The target is a bacterial STAS domain-containing protein.

Target sequence: MGYPYVLRAGGPLQVSTVHPAQRVIRAPAVLGLPTREEFRHAANELMDEMAEGNGQLVVDLSETREVDSSGLNVLVMIHRHASDRRQAVVLRGVGPQLEYLLVLTKLDDLFAFEPGVPTPPRG

Starting nanobody, numbered sequentially along its chain: QVQLVESGGGLVQVGGSLRLSCVVSGSVSSFPTMGWYRQAPGKRREMVADITSDGSTDYAGSVKGRFTISRDNAKKTSYLQMNNVKPEDTGVYYCRLLSFALYWGQGTQVTVSS

The two are predicted to dock like this:
């Protein structure tokens, strides 16, 4: 291979200057049974708005205080939907509890991560 | 419990202007993204514009330079200023609010006449 590899959804190496589409969804304070179906639906709709093979969904967990096993399953289902569309999922602002669960279950490899964004001043 | 109520739709002449409003009632999480979508007869619903809580905007190419989205967080309202309207802008305009879930208004009709 004479070219550097660039991570991409499926297919051979491509050189492109086009920035991928992005959508951001903020997860609820408690991601679990009461919130998971609405959250999954909203996340899937945002992914469907972006073209296949292009796009990144940012799941912002900066205000999420609790993720139980059903919430973890929703993140897996979101990843599967993105993978089916050759899109990426980025988890933003992952707290220590969720990080521990992802590592313990070996699911951390499914996602990209970025640090949280500071909350705007309460005005 | 969250309700979105659009207003300001109606008949407008080609080249004219119209301002749509969407008022949110009920409790929603902090910092929702607000947007406008439209559906012309026989076509699927399409994005027109959205605006994040920090004021960042995005527009469909067909309306860029003619339409402006804005928001007033104190009034829990988004606005779509439609300038230099064209016949292809005719359709039902829906307000959308995105928190961890999606909410839609019932829609307001915009009809562009020559």
């Amino acid at each position: 291979m004479g070219y550097p590899y660039v991570l991409r959804a499926g297919g051979p190496l491509q050189v492109s200057t086009v920035h991928p589409a992005q959508r951001v969804i903020r997860a609820p304070a408690v991601l679990g049974l009461p919130t998971r179906e609405e959250f999954r639906h909203a996340a899937n709709e945002l992914m469907d708005e972006m073209a296949e093979g292009n796009g990144q969904l940012v799941v912002d967990l900066s205000e999420t205080r609790e993720v139980d096993s059903s919430g973890l399953n929703v993140l897996v289902m979101i990843h599967r939907h993105a993978s089916d569309r050759r899109q990426a999922v980025v988890l933003r602002g992952v707290g220590p509890q969720l990080e521990y669960l992802l590592v313990l279950t070996k699911l951390d490899d499914l996602f990209a991560f970025e640090p949280g964004v500071p909350t705007p001043p309460r005005g | 419990q969250v309700q979105l109520v659009e207003s300001g739709g109606g008949l407008v002449q080609v080249g004219g202007s119209l301002r749509l409003s969407c008022v949110v009632s009920g409790s929603v999480s902090s910092f929702p993204t607000m947007g406008w979508y439209r559906q012309a007869p026989g076509k699927r619903r399409e994005m027109v514009a959205d605006i994040t809580s920090d004021g960042s905007t995005d527009y469909a190419g067909s309306v860029k330079g003619r339409f402006t989205i804005s928001r007033d967080n104190a009034k829990k309202t988004s606005y779509l200023q439609m300038n230099n309207v064209k016949p292809e802008d005719t359709g039902v305009y829906y307000c959308r609010l995105l928190s961890f879930a999606l909410y839609w208004g019932q829609g307001t009709q915009v009809t562009v006449s020559s």

Every structure here, and every gain, loss or lack of change in binding, is estimated by computation rather than measured.

## Step 1: Position 96

The edit is arginine 96 to isoleucine, in the binder's CDR3 loop. Arg96 forms a salt bridge with Glu49, on a helix of the target.

This edit is expected to weaken binding greatly. The model finds no reliable placement for the variant. Isoleucine is short and uncharged, so the likely cost is the loss of a positive partner for Glu49. We keep Arg96.

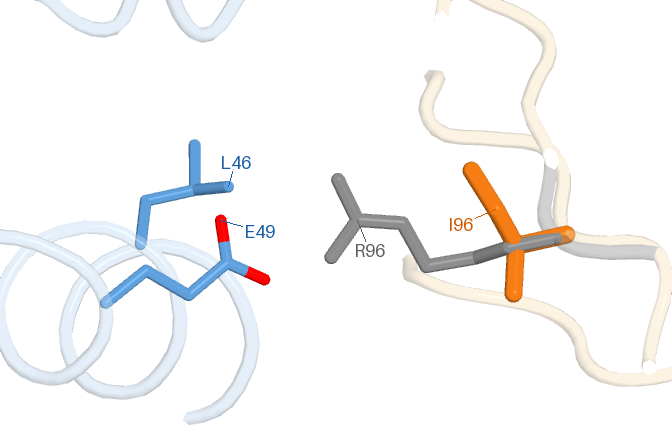
Arginine 96 to isoleucine, overlaid on the earlier pose near Leu46 and Glu49, with the old side chain gray, the new one orange and target residues blue. The close-ups each come from a single predicted structure, whose polar contacts are dashed; a bond that most other predictions lack is treated as absent in the text.

## Step 2: Position 101

The edit is alanine 101 to valine, also in CDR3. Ala101 rests against the target's helical Glu38.

According to the structural model, this edit sharply decreases binding to the target. No convincing complex emerges. Valine branches close to the backbone, and it may need more room than the helix leaves. Ala101 stays.

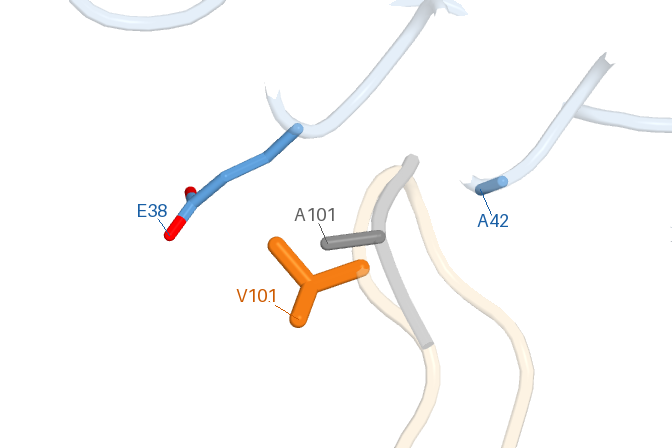
Alanine 101 to valine, with the target's Glu38 and Ala42.

## Step 3: Position 30

The edit is serine 30 to arginine, in CDR1. Ser30 only grazes Arg26, on a strand of the target.

Note that this edit is expected to weaken the complex. The new arginine lies close to the target's Arg122, and repulsion between the positive charges is the probable reason. We keep Ser30.

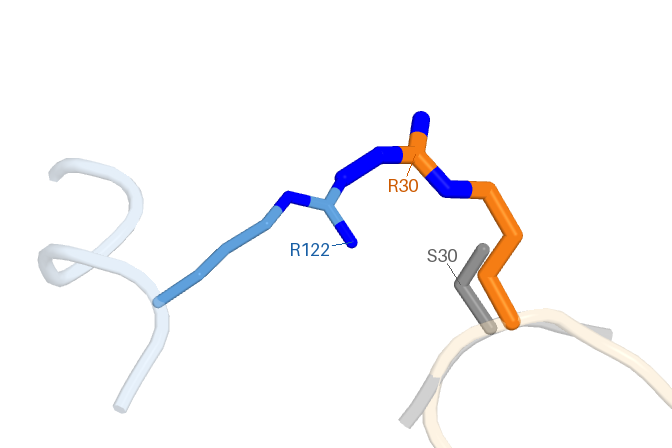
Serine 30 to arginine, with the target's Arg122.

## Step 4: Position 101

The edit is alanine 101 to isoleucine, again replacing the methyl group that meets the target's Glu38.

In this variant, predicted recognition of the target is much poorer. Its position on the target is uncertain. Isoleucine branches like valine and is larger still, which fits the idea of a cramped site. The edit is dropped.

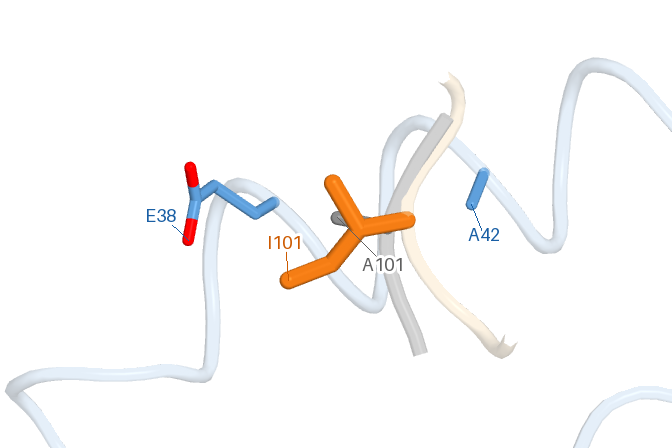
Alanine 101 to isoleucine, overlaid on the earlier pose beside the target's Glu38 and Ala42.

## Step 5: Position 31

The edit is phenylalanine 31 to isoleucine, in CDR1. The ring of Phe31 lies against Thr119, near the target's C terminus.

Applied to this binder, the edit is predicted to yield a far looser complex. The model cannot settle on a binding arrangement. A branched side chain may fail to replace the flat ring, either against the target or in supporting CDR1. Phe31 stays.

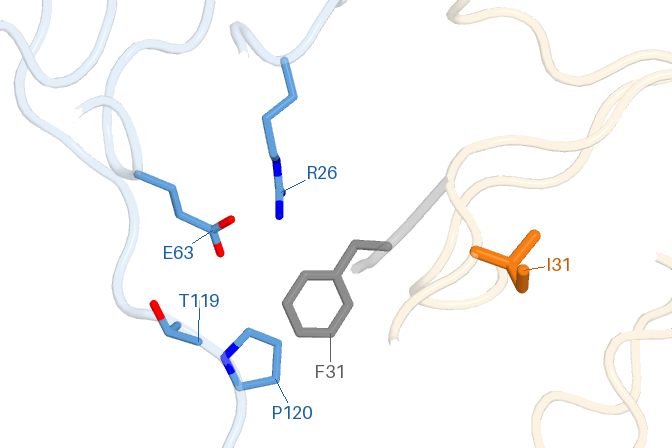
Phenylalanine 31 to isoleucine, overlaid on the earlier pose with the target's Arg26, Glu63, Thr119 and Pro120.

## Step 6: Position 101

The edit is alanine 101 to methionine, at the same contact with the target's Glu38.

This edit is expected to weaken binding severely. Again there is no dependable picture of the complex. Methionine is flexible and unbranched, so branching alone cannot explain the results here. Size is what valine, isoleucine and methionine all add, and it is the likelier problem. We keep alanine.

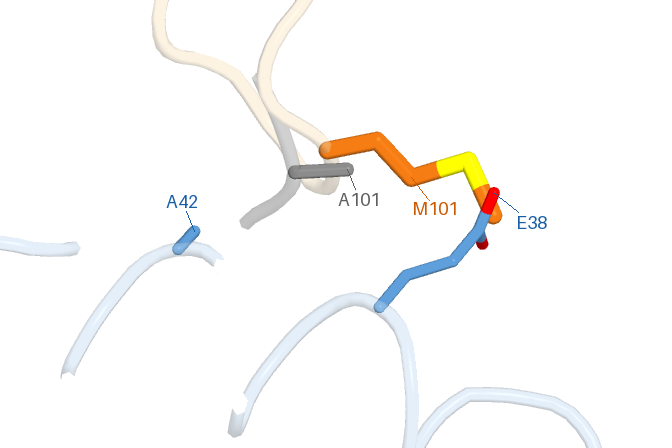
Alanine 101 to methionine, overlaid on the earlier pose beside the target's Glu38 and Ala42.

## Step 7: Positions 33 and 102

There are two edits: threonine 33 to aspartate and leucine 102 to isoleucine. Thr33, in CDR1, has no consistent contact with the target. Leu102, in CDR3, packs against the target's helix at Ala42 and Glu45.

According to the structural model, the pair decreases binding. Asp33 gains a salt bridge with the target's Arg26, and Ile102 touches the same residues as leucine. These contacts do not explain the decline, and we cannot assign it to either edit. A new salt bridge evidently does not guarantee a better design. Neither edit is kept.

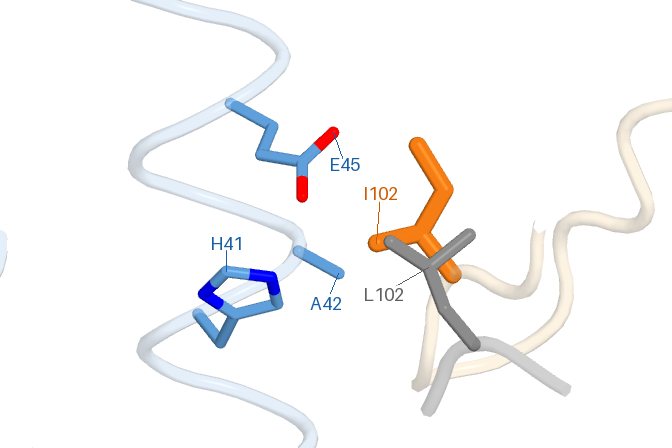
Leucine 102 to isoleucine, with the target's His41, Ala42 and Glu45.

## Step 8: Position 100

The edit is phenylalanine 100 to arginine, in CDR3. Phe100 nestles among the target's loop residues Ala27, Pro28 and Thr35 and its helical Glu38 and Phe39.

Note that this edit is expected to weaken the complex substantially. The variant has no well-defined docking position. Although Glu38 is nearby, the site is largely nonpolar and probably suits a ring better than a flexible, charged chain. The edit is dropped.

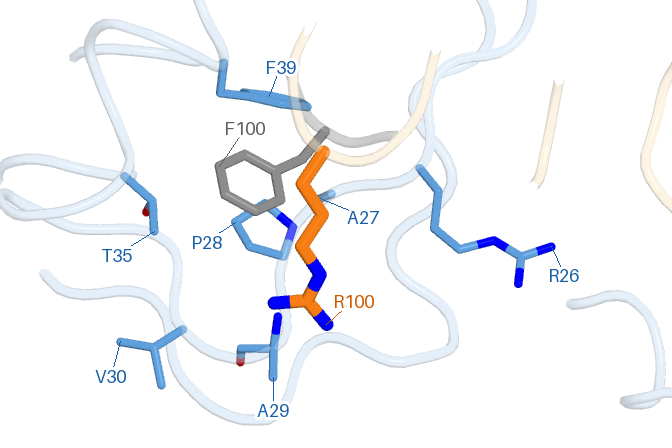
Phenylalanine 100 to arginine, overlaid on the earlier pose with the target's Arg26, Ala27, Pro28, Ala29, Val30, Thr35 and Phe39.

## Step 9: Position 100

The edit is phenylalanine 100 to proline, replacing the ring that lies between the target's Pro28 loop and Phe39 helix.

In this variant, modelled recognition of the target is far poorer. No trustworthy complex is found. Proline would leave much of the site unfilled, and its constrained backbone may also distort CDR3. We do not keep it.

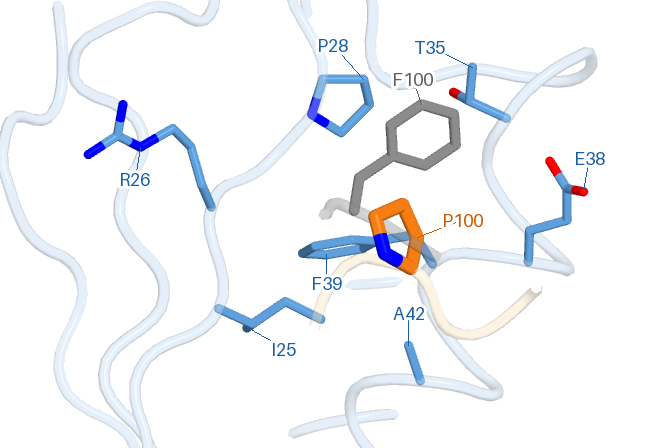
Phenylalanine 100 to proline, overlaid on the earlier pose with the target's Ile25, Arg26, Pro28, Thr35, Glu38, Phe39 and Ala42.

## Step 10: Position 102

The edit is leucine 102 to aspartate. Leu102 sits against the target's Ala42 and Glu45.

The edit is predicted to yield a much looser binder. The model cannot place it with confidence. Aspartate would bring a negative charge next to Glu45, on a helix that also carries Glu38 and Glu49, so repulsion is a likely cause. The starting design remains the best design so far.

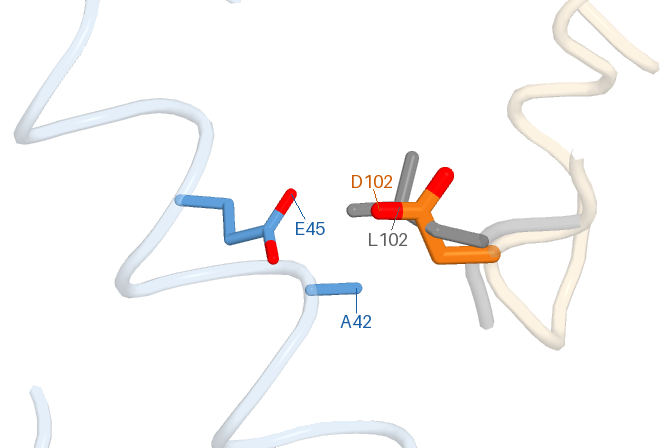
Leucine 102 to aspartate, overlaid on the earlier pose beside the target's Ala42 and Glu45.

## Step 11: Position 100

The edit is phenylalanine 100 to tyrosine. Phe100 touches the target's Ala27, Pro28, Thr35, Glu38 and Phe39.

This edit is expected to improve binding. Tyr100 keeps those contacts except the one with Glu38. Unlike arginine and proline, it preserves the aromatic ring that the site seems to need. No hydrogen bond to the target appears for the added hydroxyl, so the contacts leave the gain itself unexplained. This variant becomes the best design so far.

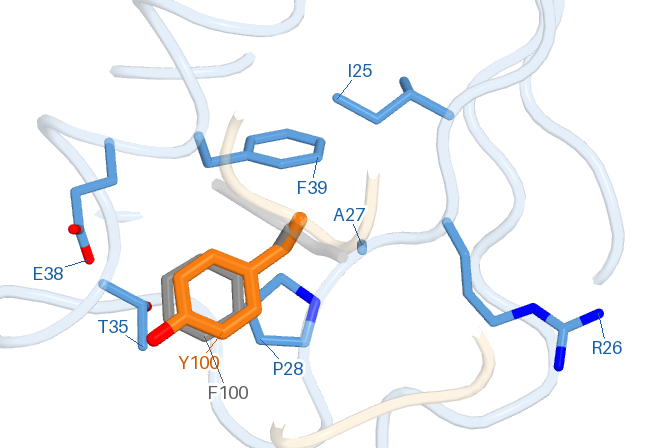
Phenylalanine 100 to tyrosine, with the target's Ile25, Arg26, Ala27, Pro28, Thr35, Glu38 and Phe39.

## Step 12: Position 99

The edit is serine 99 to tryptophan, in CDR3. Ser99 brushes the target's strand at Ile25 and Arg26.

According to the structural model, this edit greatly decreases binding relative to the Tyr100 design. Trp99 makes only the same faint contacts, which do not account for the loss. Perhaps its bulk disturbs the loop that presents Tyr100. The edit is dropped.

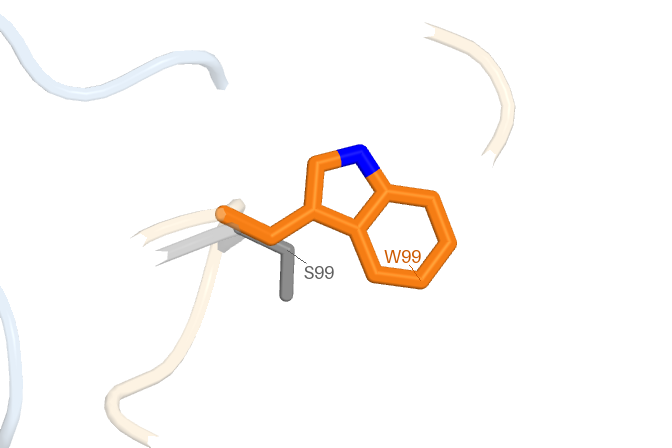
Serine 99 to tryptophan, with no target residue near enough to be drawn.

## Step 13: Position 102

The edit is leucine 102 to serine. Leu102 offers only a hydrocarbon surface to the target's Ala42 and Glu45.

Note that this edit is expected to strengthen the complex. Ser102 still touches Ala42 and now hydrogen-bonds to Glu45. A small, neutral hydroxyl can donate to that carboxylate, whereas aspartate would repel it.

The effects spread. The binder's Arg96 gains a salt bridge with Glu45, and its framework residue Tyr37 gains a hydrogen bond to the target's Arg23. In exchange, Arg96 comes near the like-charged Arg23, and the binder's Leu98 loses contact with the target's Ile25. The new polar bonds apparently outweigh these costs. The best design so far now carries Tyr100 and Ser102.

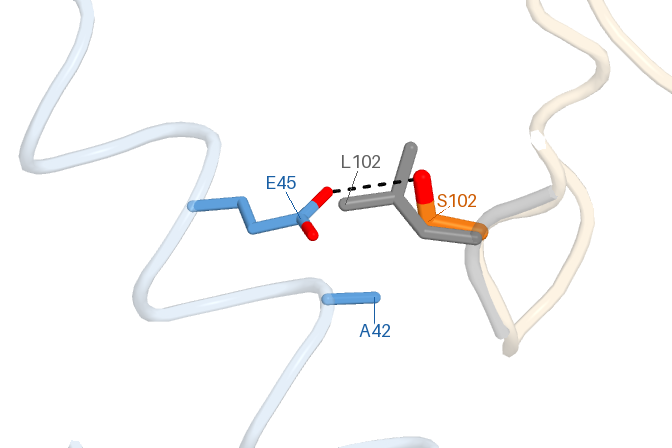
Leucine 102 to serine, with the target's Ala42 and Glu45.

## Step 14: Positions 31 and 102

The edits are phenylalanine 31 to tyrosine and serine 102 to phenylalanine. In the best design so far, Phe31 lies against the target's Arg26, while Ser102 touches Ala42 and hydrogen-bonds to Glu45.

In this variant, predicted recognition of the target is much poorer. Tyr31 contacts the target's Thr119 and hydrogen-bonds to the backbone of Pro120. Phe102 packs against Ala42, Glu45 and Leu46 but cannot supply serine's hydrogen bond. The bond from Tyr37 to Arg23 and the bridge from Arg96 to Glu45 also vanish, as does Arg96's close approach to Arg23.

Losing the polar network that arrived with Ser102 is a plausible cause, although the two edits cannot be separated here. Both are dropped.

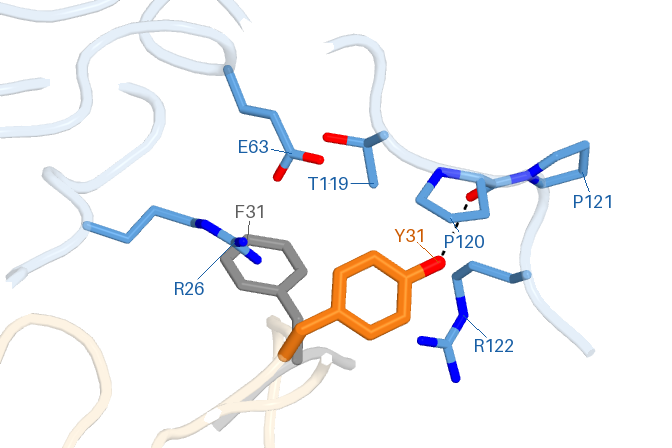
Phenylalanine 31 to tyrosine, with the target's Arg26, Glu63, Thr119, Pro120, Pro121 and Arg122.

## Step 15: Position 34

The edit is methionine 34 to valine, in CDR1. Met34 makes no lasting contact with the target.

The edit is predicted to yield a far looser binder. No credible binding position remains, and there is no lost side-chain contact to explain it. This position usually points into a nanobody's core, so valine may alter the support beneath the loops. Met34 stays.

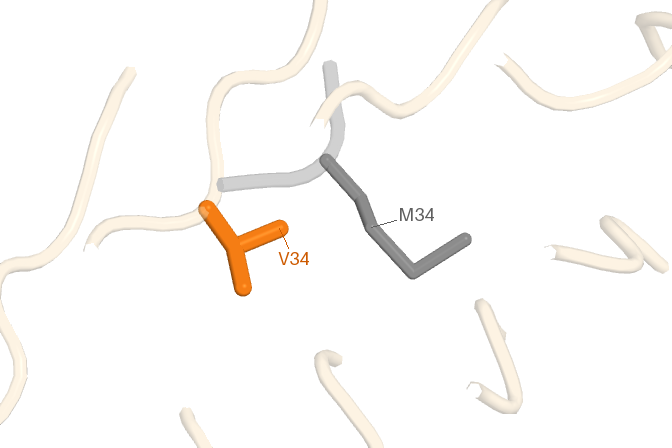
Methionine 34 to valine, with no target residue within drawing range.

## Step 16: Positions 32 and 99

The edits are proline 32 to aspartate and serine 99 to threonine. Pro32, in CDR1, has no regular contact with the target, and Ser99 lightly touches the target's Ile25 and Arg26.

Together, these edits are expected to improve binding. Asp32 forms a salt bridge with Arg26, while Thr99, far smaller than tryptophan, keeps serine's light contacts. The bridge is an attractive explanation, but neither edit is tested alone, and step 7 forms a bridge to the same arginine without an overall gain. Both edits are kept.

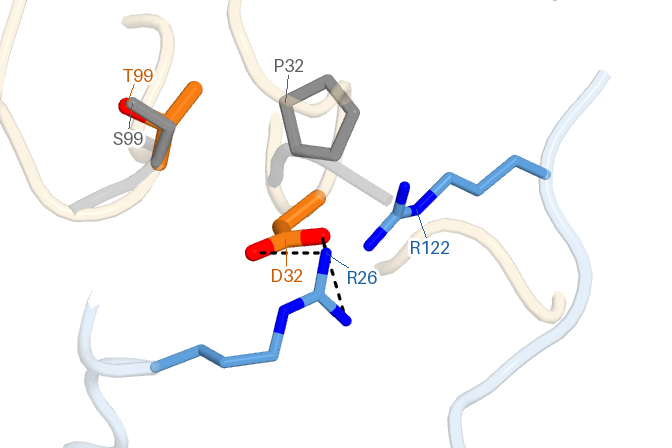
Serine 99 to threonine and proline 32 to aspartate, with the target's Arg26 and Arg122.

## The resulting design

The best design overall carries proline 32 to aspartate, serine 99 to threonine, phenylalanine 100 to tyrosine and leucine 102 to serine. It is predicted to bind far better than the starting nanobody, and its interface is modelled with confidence.

Final sequence: QVQLVESGGGLVQVGGSLRLSCVVSGSVSSFDTMGWYRQAPGKRREMVADITSDGSTDYAGSVKGRFTISRDNAKKTSYLQMNNVKPEDTGVYYCRLLTYASYWGQGTQVTVSS

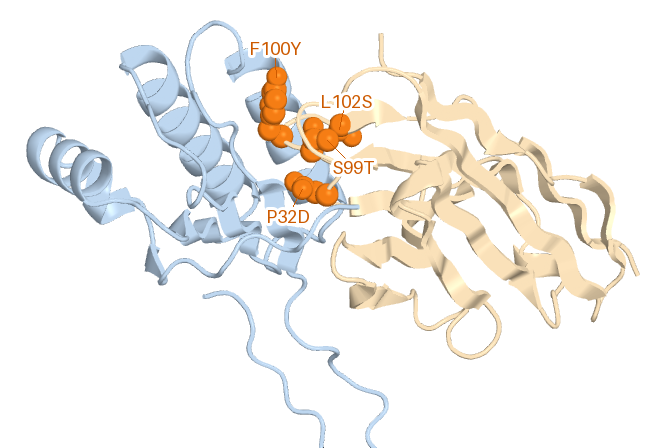
The whole final complex, with the target pale blue, the binder pale orange and the side chains that differ from the start as orange spheres.

## What this target wants

The predictions favor an aromatic ring at binder position 100, preferably tyrosine, against the target's Ala27, Pro28, Thr35 and Phe39. Beside it they favor a very small residue, alanine, at 101.

Along the target's acidic helix, they favor positive charge and neutral hydrogen-bond donors. The binder's Arg96 pairs with Glu45 and Glu49, Ser102 and Trp104 bond to Glu45, and Tyr37 bonds to Glu49 and the strand residue Arg23. The binder's Leu98 adds nonpolar packing against Leu46, and its Asp54, in CDR2, rests against Pro120. Near the target's Arg26, they favor aspartate at binder position 32, judged only together with threonine at 99.

The predictions argue against extra bulk at 101, tryptophan at 99, arginine or proline at 100, and like charges facing the target, such as arginine at 30 or aspartate at 102. They also favor leaving the binder's Phe31, Met34 and Arg96 in place.